Redesigning a Small Helical Binder for a DUF4136 Domain-Containing Protein

The target is a DUF4136 domain-containing protein from Flavobacteriaceae.

Target sequence: MKKKFFRTVLALSISFTLSLQQACGPTKMGSTWTKETYQDRGYSKIAVIGIGKDLNARNTFEKDAVALLKEQGINAVEGILMFPPGGTEEIRTAEDYIKIIKKNNLDGVITMALINSKETDRYKPGETVYVPSYYRVGEYIVRGYQSFNTPGYYTTEKSYLIEAILYNVKGDLHKGKETMVWTGQSSLLQPASLQNASESFTKRMVNQLITDGIIAPK
Starting binder, the first parent: DDIFGEDDDSEEAKRYLKMQFRLALVLRFGPIDEEKEEEAVDRSNSGEDFHEALREYLPEKYRRYYGQ

Co-folded model of the target and the binder:
């Protein structure tokens, strides 16, 4: 029986979290930034946009983020509804994008993007396993132990760095207006699935937006 | 091998990524140089992450916004 280092670390983290669970457990994002002078808060309608080539990944992240924002009482919409794949011929200029933002009464836009993925080869040493064995010594049955040494092995671990950005799109969108007010980044080490990656990241993102005072639960 | 699926090099996927990139630039900087926009999309399609492609092709005065 061999365990990948990631699973061993994850299992220990999960067990530790369950036995010592606090409200601020392992769901925290790794790095955040808030615009230094940003004090204006409250959003009437936020579009959430998954950036990338894979439609399934974009839809999954958008749906999960929207659902979590709505659970907090924040009006949110999936970015695919605002900027659909079939609209690439009609949405071509900066004015076209601004028109959609205003027509839909958006005052916030969140983008989520995979900004790095990394594969790391790691050596995992073998382990010794002890199991009971029974054998006869004369007329007696004696309980002993056999040891096995499992071989050492190499494993590949895949990690993903995902960044969320909140843009304040209230008012006029013109050249030179700085709209970026918050960013957050989280690493996901060997997520079990797209669904798990999305649930983990979007939960961290929404919790961090609240912690950083960018949004307020209703 | 990737939870984000394999790269989709279809023309539809490229157009959609270009639309998303243009939106991100409009959100940040307004109008952009169309040639630089297409170069950034092509780099992203070849496996470079979106933010590196975006940062390197922005006008020099905007690059500092990515915390170089």
């Amino acid at each position: 029986m061999k365990k990948k280092f990631f699973r061993t670390v994850l299992a220990l983290s999960i067990s530790f979290t369950l036995s010592l669970q606090q409200a601020c457990g392992p769901t925290k994002m790794g790095s955040t930034w808030t615009k230094e002078t940003y004090q204006d808060r409250g959003y009437s309608k936020i579009a959430v946009i998954g950036i990338g080539k894979d439609l399934n990944a974009r839809n999954t992240f958008e749906k999960d983020a929207v659902a979590l924002l709505k659970e907090q009482g924040i009006n949110a919409v999936e970015g695919i509804l605002m900027f659909p794949p079939g609209g690439t011929e009609e949405i071509r200029t900066a004015e076209d994008y601004i028109k959609i933002i205003k027509k839909n009464n958006l005052d916030g836009v969140i983008t989520m993007a995979l900004i790095n993925s990394k594969e790391t080869d790691r050596y995992k040493p073998g382990e010794t396993v002890y199991v009971p064995s029974y054998y006869r010594v004369g007329e007696y049955i004696v309980r002993g132990y056999q040891s096995f040494n499992t071989p050492g092995y190499y494993t590949t671990e895949k990690s993903y760095l995902i960044e969320a950005i909140l843009y304040n799109v209230k008012g006029d969108l013109h050249k030179g207006k700085e709209t970026m007010v918050w960013t957050g980044q989280s690493s996901l080490l060997q997520p079990a699935s797209l669904q798990n990656a999305s649930e983990s990241f979007t939960k961290r993102m929404v919790n961090q937006l609240i912690t950083d005072g960018i949004i307020a639960p209703k | 091998d990737d939870i984000f699926g394999e790269d989709d090099d279809s023309e539809e996927a490229k157009r959609y990524l270009k639309m998303q990139f243009r939106l991100a630039l409009v959100l940040r900087f307004g109008p952009i140089d169309e040639e630089k926009e297409e170069e950034a999309v092509d780099r992203s399609n070849s496996g470079e992450d979106f933010h590196e492609a975006l940062r390197e092709y922005l006008p020099e005065k905007y690059r500092r916004y990515y915390g170089q």

Every structure and every outcome below is a computed prediction; none of it was measured in an assay.

1. How should a design carrying Arg15Met, Arg28Ile, Asn45Leu and Tyr62Glu be ranked against the parent in binding the target? In the parent, Arg15 on the binder's first helix forms a salt bridge with the target's Glu89 and touches Thr88. Arg28, near that helix's end, lies against Tyr167 and Met180. Asn45 only grazes Lys53, and Tyr62 has no steady contact. The prediction places the new design below the parent, which stays. Met15 keeps Thr88 but has no charge to offer Glu89, Ile28 keeps only Tyr167, and Leu45 and Glu62 hold nothing steadily. With four swaps at once, the contacts don't show which one matters.

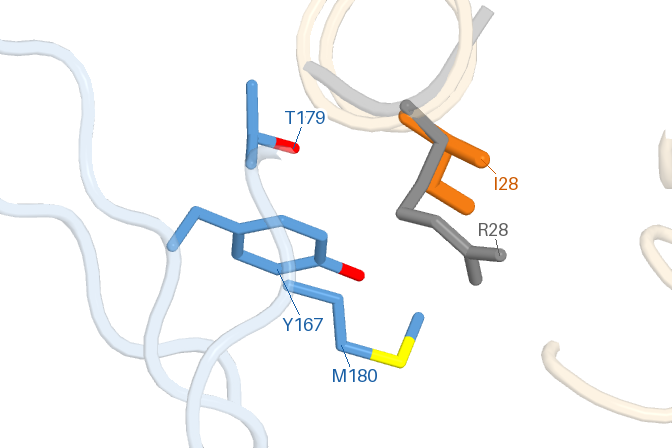
Arg28Ile beside the target's Tyr167, Thr179 and Met180, with the old side chain gray, the new one orange and the target's residues blue. Here and below, any dashes link polar atoms that lie close in one sampled model; the discussion ignores those that don't recur across predictions.

2. Stronger or weaker: which word fits the binding of a design with Asp1Pro, Lys18Arg, Phe50Leu and Tyr62Val? None of the four original residues, spread from the binder's first residue to its last helix, holds a steady contact with the target. Neither word fits, since predicted binding is about equal, and the parent stays. Val62 now rests against the target's Tyr140, Leu50 grazes Ile51, and Pro1 and Arg18 still touch nothing steadily. The likely reason is that little was at stake at these positions.

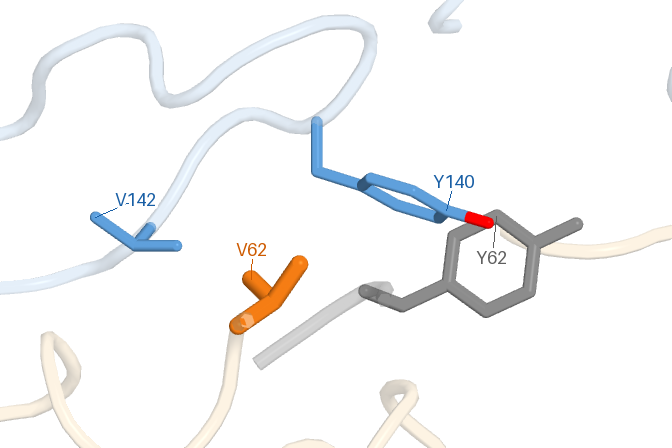
Tyr62Val near the target's Tyr140 and Val142, with the old binder laid onto the new pose.

3. Does a design with Phe4Ile and Phe29Leu retain less affinity for the target than the parent? Phe4, in the binder's opening loop, sits among the target's Phe61, Leu114, Tyr160 and Leu194. Phe29, at the end of the first helix, just grazes Lys175 and Gly176. Yes, it is predicted to retain less, so the parent stays. Ile4 keeps Phe61, Leu114 and Tyr160 but exchanges Leu194 for Ala197, while Leu29 gains a backbone-to-backbone hydrogen bond with Gly176. A plausible reason is that isoleucine, smaller and without a ring, fills this greasy site less well than phenylalanine.

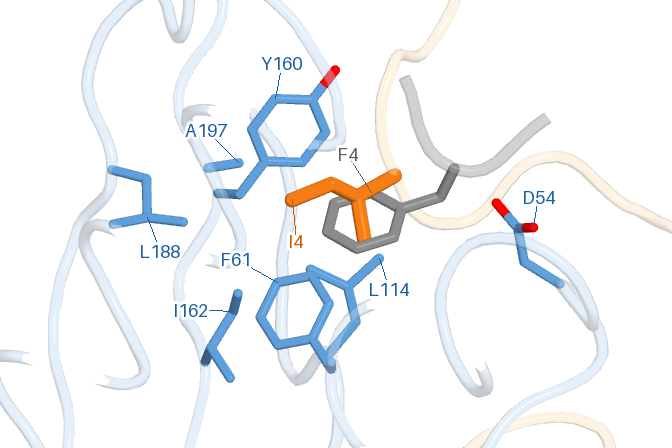
Phe4Ile among the target's Asp54, Phe61, Leu114, Tyr160, Ile162, Leu188 and Ala197.

4. Does a design with Phe4His, Asp8Trp, Asp9Gln and Leu23Tyr show enhanced affinity over the parent? Phe4 has the greasy surroundings just described. Asp8 and Asp9, further along the loop, lightly touch the target's Lys53. Leu23, midway along the first helix, nestles against Ile49, Phe83 and Tyr97. No, the predicted affinity is diminished, and the parent stays. The model doesn't settle on a reliable placement for this design, so no new contacts can be read from it. Putting the more polar histidine and tyrosine at two greasy positions may contribute, but the four swaps can't be separated.

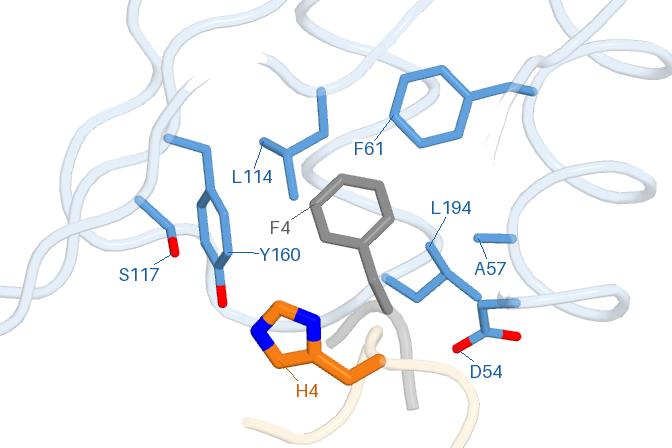
Phe4His near the target's Asp54, Ala57, Phe61, Leu114, Ser117, Tyr160 and Leu194.

5. Does binding rise after Arg15Leu and Leu17Arg? Arg15 pairs with the target's Glu89 and touches Thr88, while Leu17, also on the first helix, lies against Gly52 and Lys53. No, predicted binding stays roughly flat, and the parent is kept. Leu15 only skims Pro85 and Thr88, and Arg17 finds no steady partner, perhaps because its positive charge is unwelcome near Lys53. Since the prediction hardly moves, neither original contact looks decisive here, though one swap could be offsetting the other.

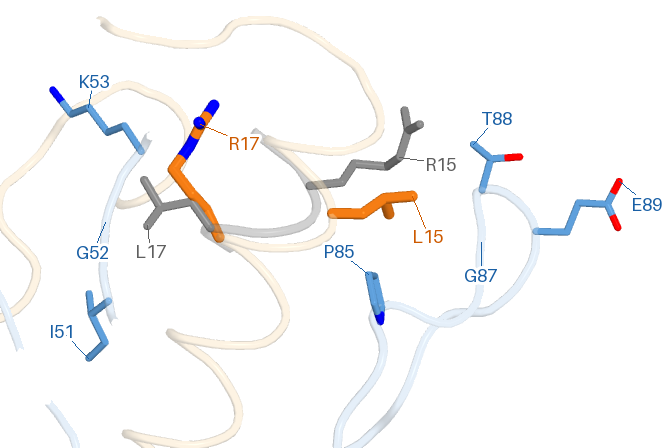
Arg15Leu and Leu17Arg near the target's Ile51, Gly52, Lys53, Pro85, Gly87, Thr88 and Glu89.

6. In which direction do Asp2Asn, Leu23Glu, Arg28Met and Tyr65Leu push binding? Asp2, in the opening loop, forms a salt bridge with the target's Lys158. Leu23 sits against Ile49, Phe83 and Tyr97, and Arg28 against Tyr167 and Met180. Tyr65, on the last helix, has no steady contact. Downward, according to the prediction, and the parent stays. The binder shifts in its pose. Asn2 keeps only light touches, Glu23 loses Ile49, Met28 keeps both neighbors, and Leu65 reaches Trp33 and Met180. A likely contributor is Glu23, which brings a charge into greasy surroundings, though the other swaps cloud the picture.

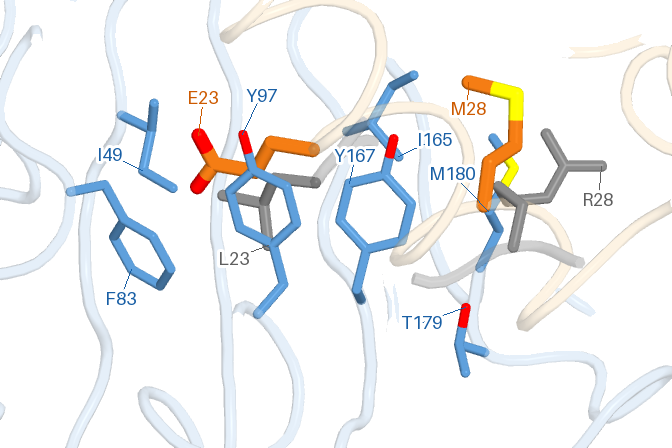
Arg28Met and Leu23Glu near the target's Ile49, Phe83, Tyr97, Ile165, Tyr167, Thr179 and Met180.

7. Where does a design with Tyr16Gln and Gln20Leu rank against the parent? Both residues are on the first helix. Tyr16 lies against the target's Arg58, Pro84 and Pro85, and its side chain hydrogen-bonds to the backbone of Phe83. Gln20 touches Ile51, and its side chain hydrogen-bonds to the backbone of Gly50 and Gly52. The prediction puts the new design above the parent, so it becomes the new parent. Gln16 hydrogen-bonds to the backbone of Gly52 and Lys53 and to Arg58, and still touches Pro85. Leu20 rests on Ile51 and Arg58. The pair may work by dividing the labor, with a polar side chain facing exposed backbone and a greasy one facing Ile51.

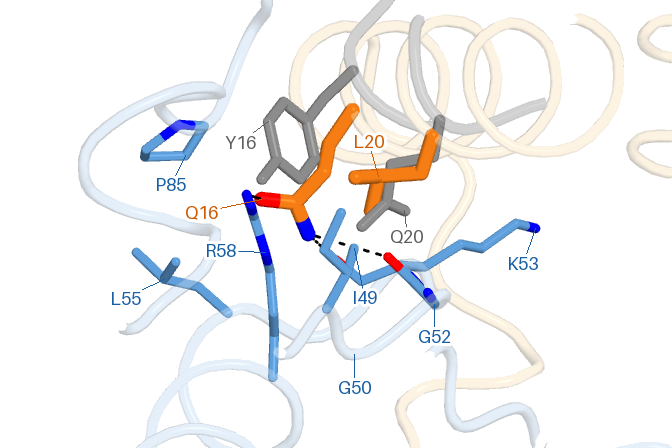
Tyr16Gln and Gln20Leu near the target's Ile49, Gly50, Gly52, Lys53, Leu55, Arg58 and Pro85.

8. Would you call binding stronger or weaker after Asp8Gln and Leu20Phe? In the current parent, Asp8 makes a backbone hydrogen bond to the target's Lys53, and Leu20 covers Ile51 and Arg58. Weaker, the model predicts, and the parent stays. Phe20 adds Ile49 to its contacts, but Gln8 merely grazes Lys53, and neighboring Gln16 loses its hydrogen bonds to Gly52, Lys53 and Arg58. The larger ring may disturb Gln16, although the swap at position 8 could share the blame.

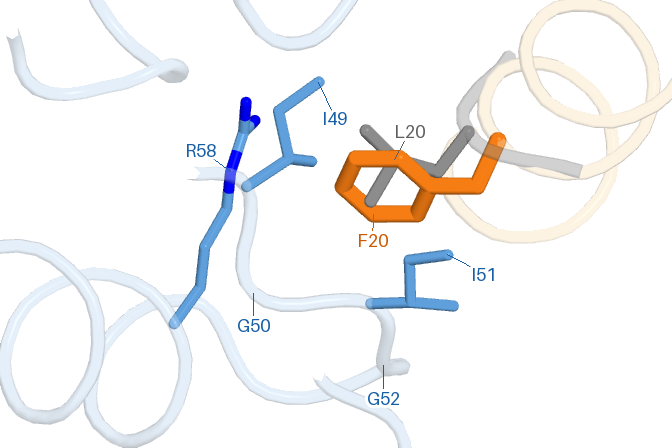
Leu20Phe near the target's Ile49, Gly50, Ile51, Gly52 and Arg58.

9. Does a design with Leu27Phe and Arg28Lys hold less affinity than the parent? Leu27, late in the first helix, touches the target's Val109 and Tyr167 and makes a backbone hydrogen bond to Thr179. Arg28 now pairs with Glu178, hydrogen-bonds to the backbone of Ile141, and lies against Tyr167 and Met180. Yes, far less by prediction, and the parent stays. Phe27 keeps all its old contacts and adds Ile49, Ile101 and Val169, while Lys28 keeps only Tyr167. Extra contacts plainly don't guarantee a better design; the bulkier ring may be crowded here, but the two swaps aren't separated.

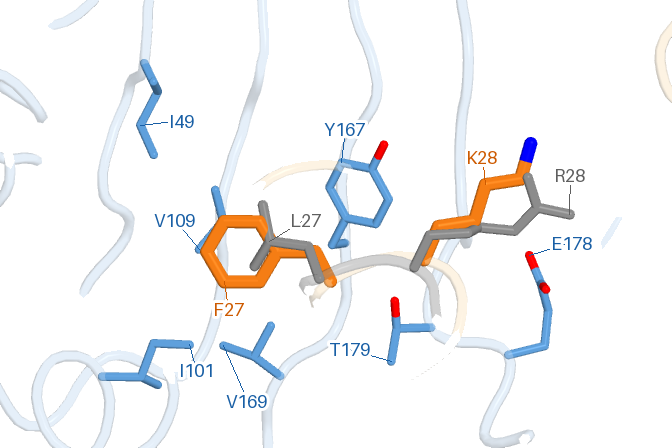
Leu27Phe and Arg28Lys near the target's Ile49, Ile101, Val109, Tyr167, Val169, Glu178 and Thr179.

10. Is affinity enhanced over the parent by Ile3Leu, Arg15Lys, Arg28Met and Glu48Ala? Ile3, in the opening loop, touches the target's Tyr160 and Leu194. Arg15 now rests on Gly86, Arg28 has the contacts just listed, and Glu48, on the third helix, has none that is steady. Yes, the predicted affinity is enhanced, and this design becomes the parent. Leu3 touches Pro191 and Ser193 as well as its old neighbors. Lys15 holds nothing steadily, Met28 keeps only Tyr167, and Ala48 grazes Ile115. The broader greasy contact at position 3 may help, but no swap is tested alone.

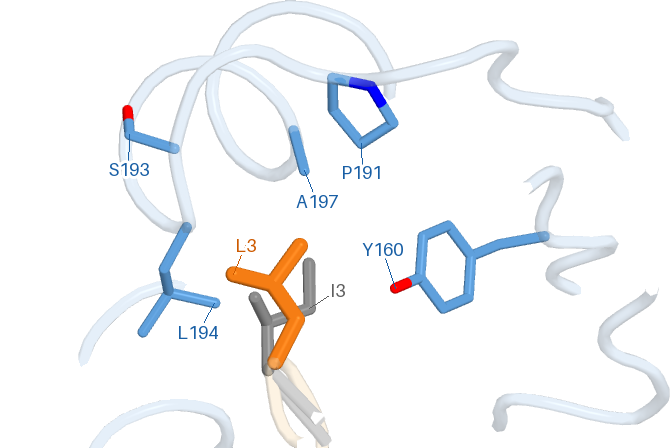
Ile3Leu near the target's Tyr160, Pro191, Ser193, Leu194 and Ala197.

11. Do Asp1Trp and Arg22Tyr make binding rise? Asp1, at the very start of the binder, lightly touches the target's Lys158 and Tyr160, and Arg22, on the first helix, lies against Tyr97. No, predicted binding falls, and the parent stays. Trp1 moves onto Ala192 and Ser193, while Tyr22 still meets Tyr97. Leu3 loses its contact with Ser193, so the bulky tryptophan may be competing with it for space.

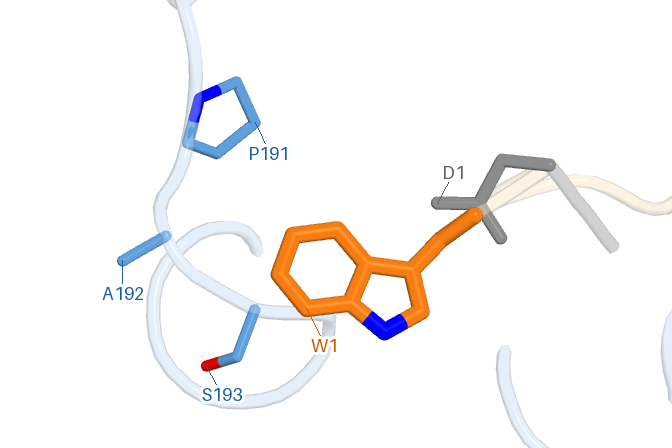
Asp1Trp near the target's Pro191, Ala192 and Ser193, with the old binder laid onto the new pose.

12. Which way does binding move with Leu20Gln, Phe21Leu, Arg55Lys and Tyr65Arg? Leu20 covers the target's Ile51 and Arg58, and its neighbor Phe21 also touches Ile51. Arg55, on the third helix, has no steady contact. Tyr65 now lies against Met180, and its side chain hydrogen-bonds to the backbone of Thr179. Downward, by prediction, and the parent stays. Gln20 hydrogen-bonds to the backbone of Gly50 and Gly52 and keeps Ile51, Leu21 only grazes Ile51, Lys55 stays idle, and Arg65 moves to Trp33. The lost greasy cover over Ile51 and the lost tyrosine contacts are both possible causes.

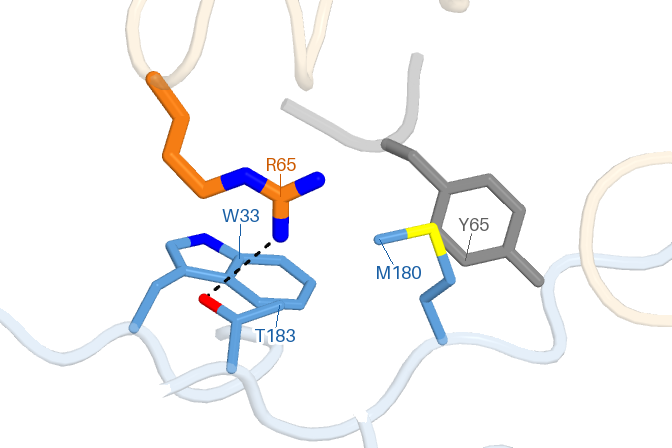
Tyr65Arg near the target's Trp33, Met180 and Thr183, with the old binder laid onto the new pose.

13. What rank does a design with Asp1Tyr, Gly5Glu, Gln16Trp and Leu20Tyr earn against the parent? Asp1 touches the target's Lys158 and Tyr160 lightly, and Gly5, in the same loop, grazes Lys53 and Asp54. Gln16 has its hydrogen bonds to Gly52, Lys53 and Arg58, and Leu20 covers Ile51 and Arg58. It ranks far below, the model predicts, and the parent stays. Tyr1 changes little. Trp16 keeps a hydrogen bond to the backbone of Lys53 but loses those to Gly52 and Arg58. Tyr20 gains hydrogen bonds to Arg58 and to the backbone of Phe83. Glu5 sits close to Asp54, where two negative charges should repel, one likely cost among several.

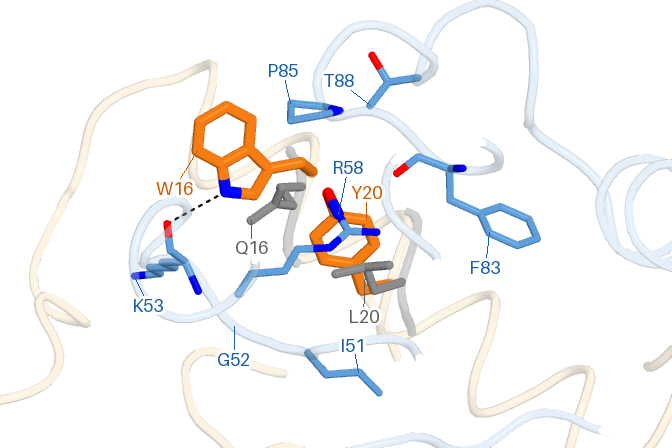
Gln16Trp and Leu20Tyr near the target's Ile51, Gly52, Lys53, Arg58, Phe83, Pro85 and Thr88.

14. Pick a word, stronger or weaker, for binding after Phe4Trp and Met19Ile. Phe4 sits among the target's Phe61, Leu114, Tyr160 and Ile162. Met19, on the first helix, touches Phe83 and Tyr97 and makes a backbone hydrogen bond to Tyr97. Weaker is the predicted answer, and the parent stays. Trp4 gives up Tyr160 for Ile51 and Gly52 and gains backbone-to-backbone hydrogen bonds with Lys53 and Asp54. Ile19 keeps Tyr97 but loses Phe83. Tryptophan may simply be too large for the site that phenylalanine fills, though the shorter Ile19 could also matter.

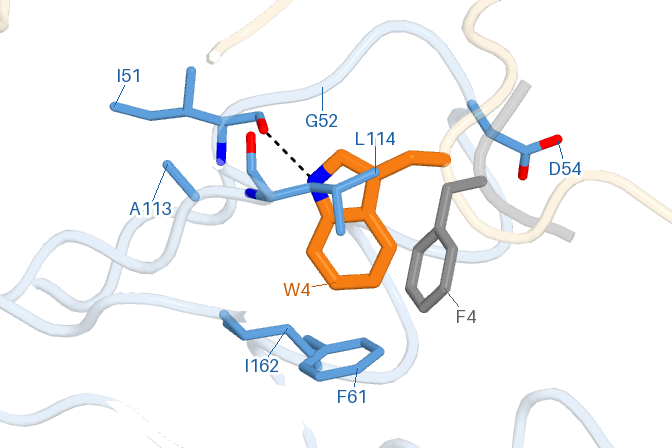
Phe4Trp near the target's Ile51, Gly52, Asp54, Phe61, Ala113, Leu114 and Ile162.

15. Is less affinity retained than in the parent after Leu3Met and Arg64Lys? Leu3 touches the target's Tyr160, Pro191, Ser193 and Leu194, and Arg64, on the last helix, skims Gly176. No, the design is predicted to retain about the same, and the parent stays. Met3 meets the same four residues, and Lys64 forms a salt bridge with Glu178. Leucine and methionine are similar in size and greasiness, which probably explains the even result at position 3; the new salt bridge brings no visible gain.

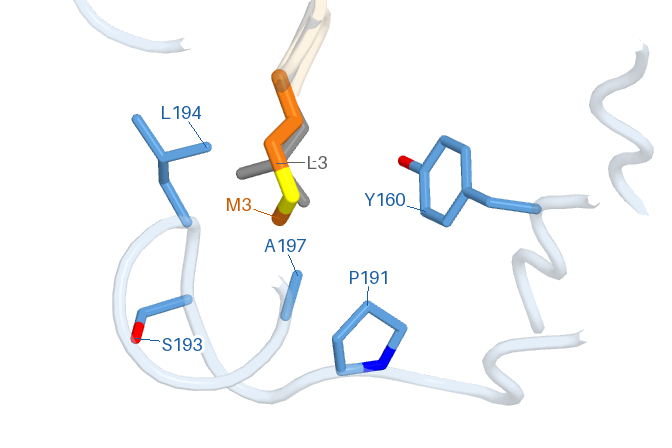
Leu3Met near the target's Tyr160, Pro191, Ser193, Leu194 and Ala197.

16. Do Pro31Ile and Tyr65Phe enhance affinity over the parent? Pro31, in the loop after the first helix, touches the target's Ile98, His174 and Lys175. Tyr65 lies against Met180, and its side chain hydrogen-bonds to the backbone of Thr179. No, affinity is predicted to be diminished, and the parent stays. Ile31 touches only Ala94, and Phe65 turns to Trp33. Phenylalanine lacks the hydroxyl group that tyrosine has, so the lost hydrogen bond is a likely cost, alongside the contacts lost at position 31.

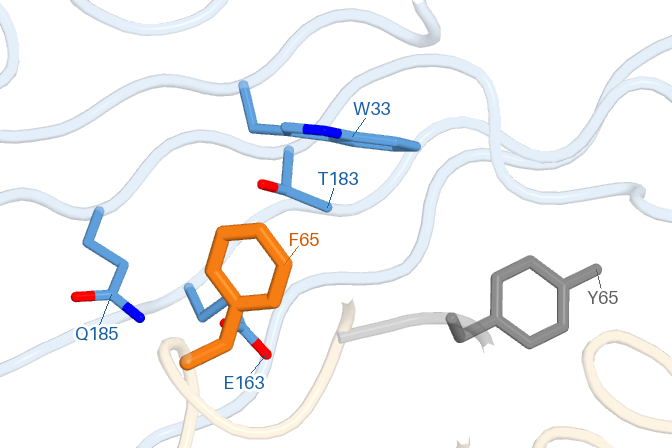
Tyr65Phe near the target's Trp33, Glu163, Thr183 and Gln185, with the old binder laid onto the new pose.

17. Determine whether binding rises with Leu3Phe, Leu17Tyr, Phe29Trp and Asn45Ser. Leu3 has its four neighbors, and Leu17 lies against the target's Gly52 and Lys53. Phe29 shares a backbone-to-backbone hydrogen bond with Gly176, and Asn45 grazes Lys53. It falls, by prediction, and the parent stays. Phe3 meets the same four residues, Tyr17 adds Ile51, and Ser45 still grazes Lys53, but Trp29 loses its hydrogen bond with Gly176. Tryptophan's bulk may be what costs that bond, though the blame can't be assigned to one swap.

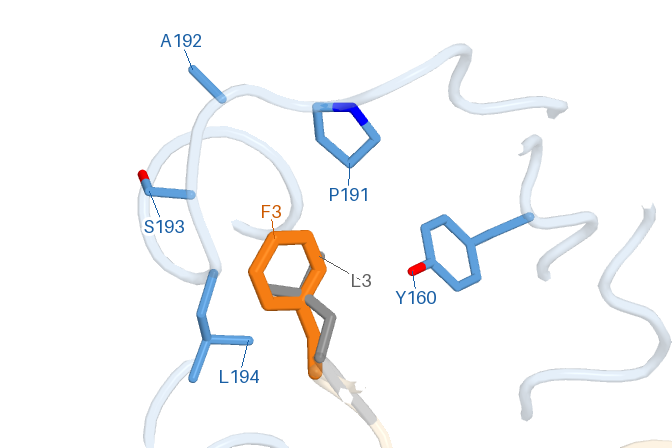
Leu3Phe near the target's Tyr160, Pro191, Ala192, Ser193 and Leu194.

18. Where do Phe29His and Ala40Leu push binding? Phe29 has its backbone hydrogen bond with the target's Gly176, and Ala40, on the second helix, has no steady contact. Upward, the model predicts, and this design becomes the parent. His29 keeps the hydrogen bond and also rests against Gly176, while Leu40 still touches nothing on the target. Elsewhere, the side chain of Lys61 now hydrogen-bonds to the backbone of Lys177. The smaller, more polar ring may suit this loop better, but Leu40's share is unknown.

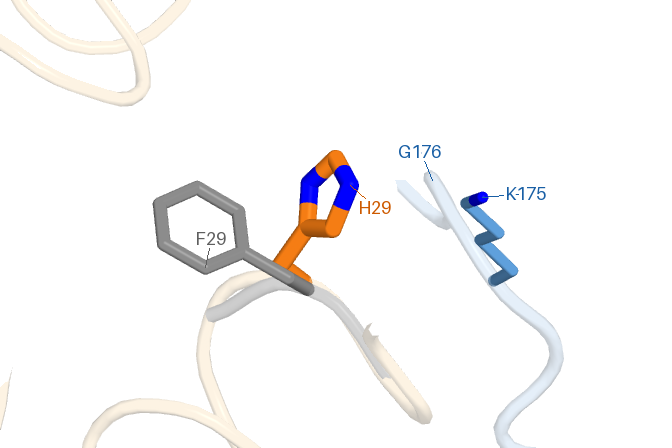
Phe29His near the target's Lys175 and Gly176.

This last parent is the best design overall, with predicted binding far stronger than the starting binder's.

Best binder sequence: DDLFGEDDDSEEAKKQLKMLFRLALVLMHGPIDEEKEEELVDRSNSGADFHEALREYLPEKYRRYYGQ

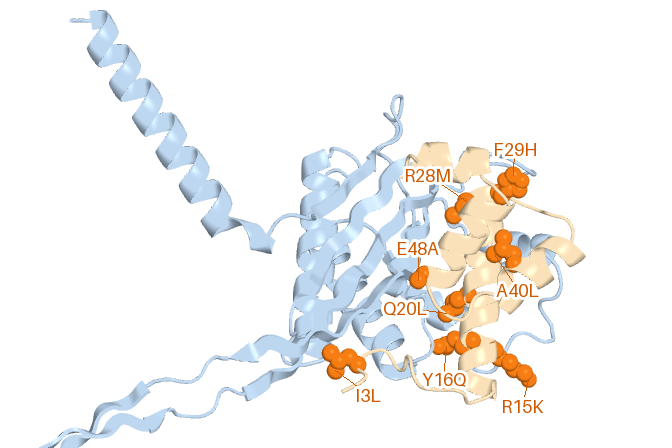
The whole final complex, with the target pale blue, the binder pale orange, and the side chains that differ from the start shown as orange spheres.

What does this target want from a binder? The predictions favor a greasy opening loop: phenylalanine at position 4, where isoleucine, histidine and tryptophan all appear in weaker designs, and leucine or methionine at position 3. Along the first helix, they favor leucine at 20, 23 and 27, facing Ile51, the Ile49, Phe83 and Tyr97 patch, and Val109 with Tyr167. Gln16 suits the exposed backbone at Gly52 and Lys53. Further on, Tyr65 looks worth keeping near Met180, and a compact histidine at 29 suits Gly176.

Charge belongs at the rim. In the best design, Glu6 pairs with the target's Lys158, Asp9 with Lys53, and Arg64 with Glu178. Position 15 appears more forgiving, since losing its salt bridge with Glu89 need not weaken predicted binding.

The predictions advise against a charge at position 23, a negative residue beside Asp54, and larger rings at 4, 16, 20 or 27, even when they add contacts. Most of these swaps were made in company, so treat each lesson as a strong hint and test it alone.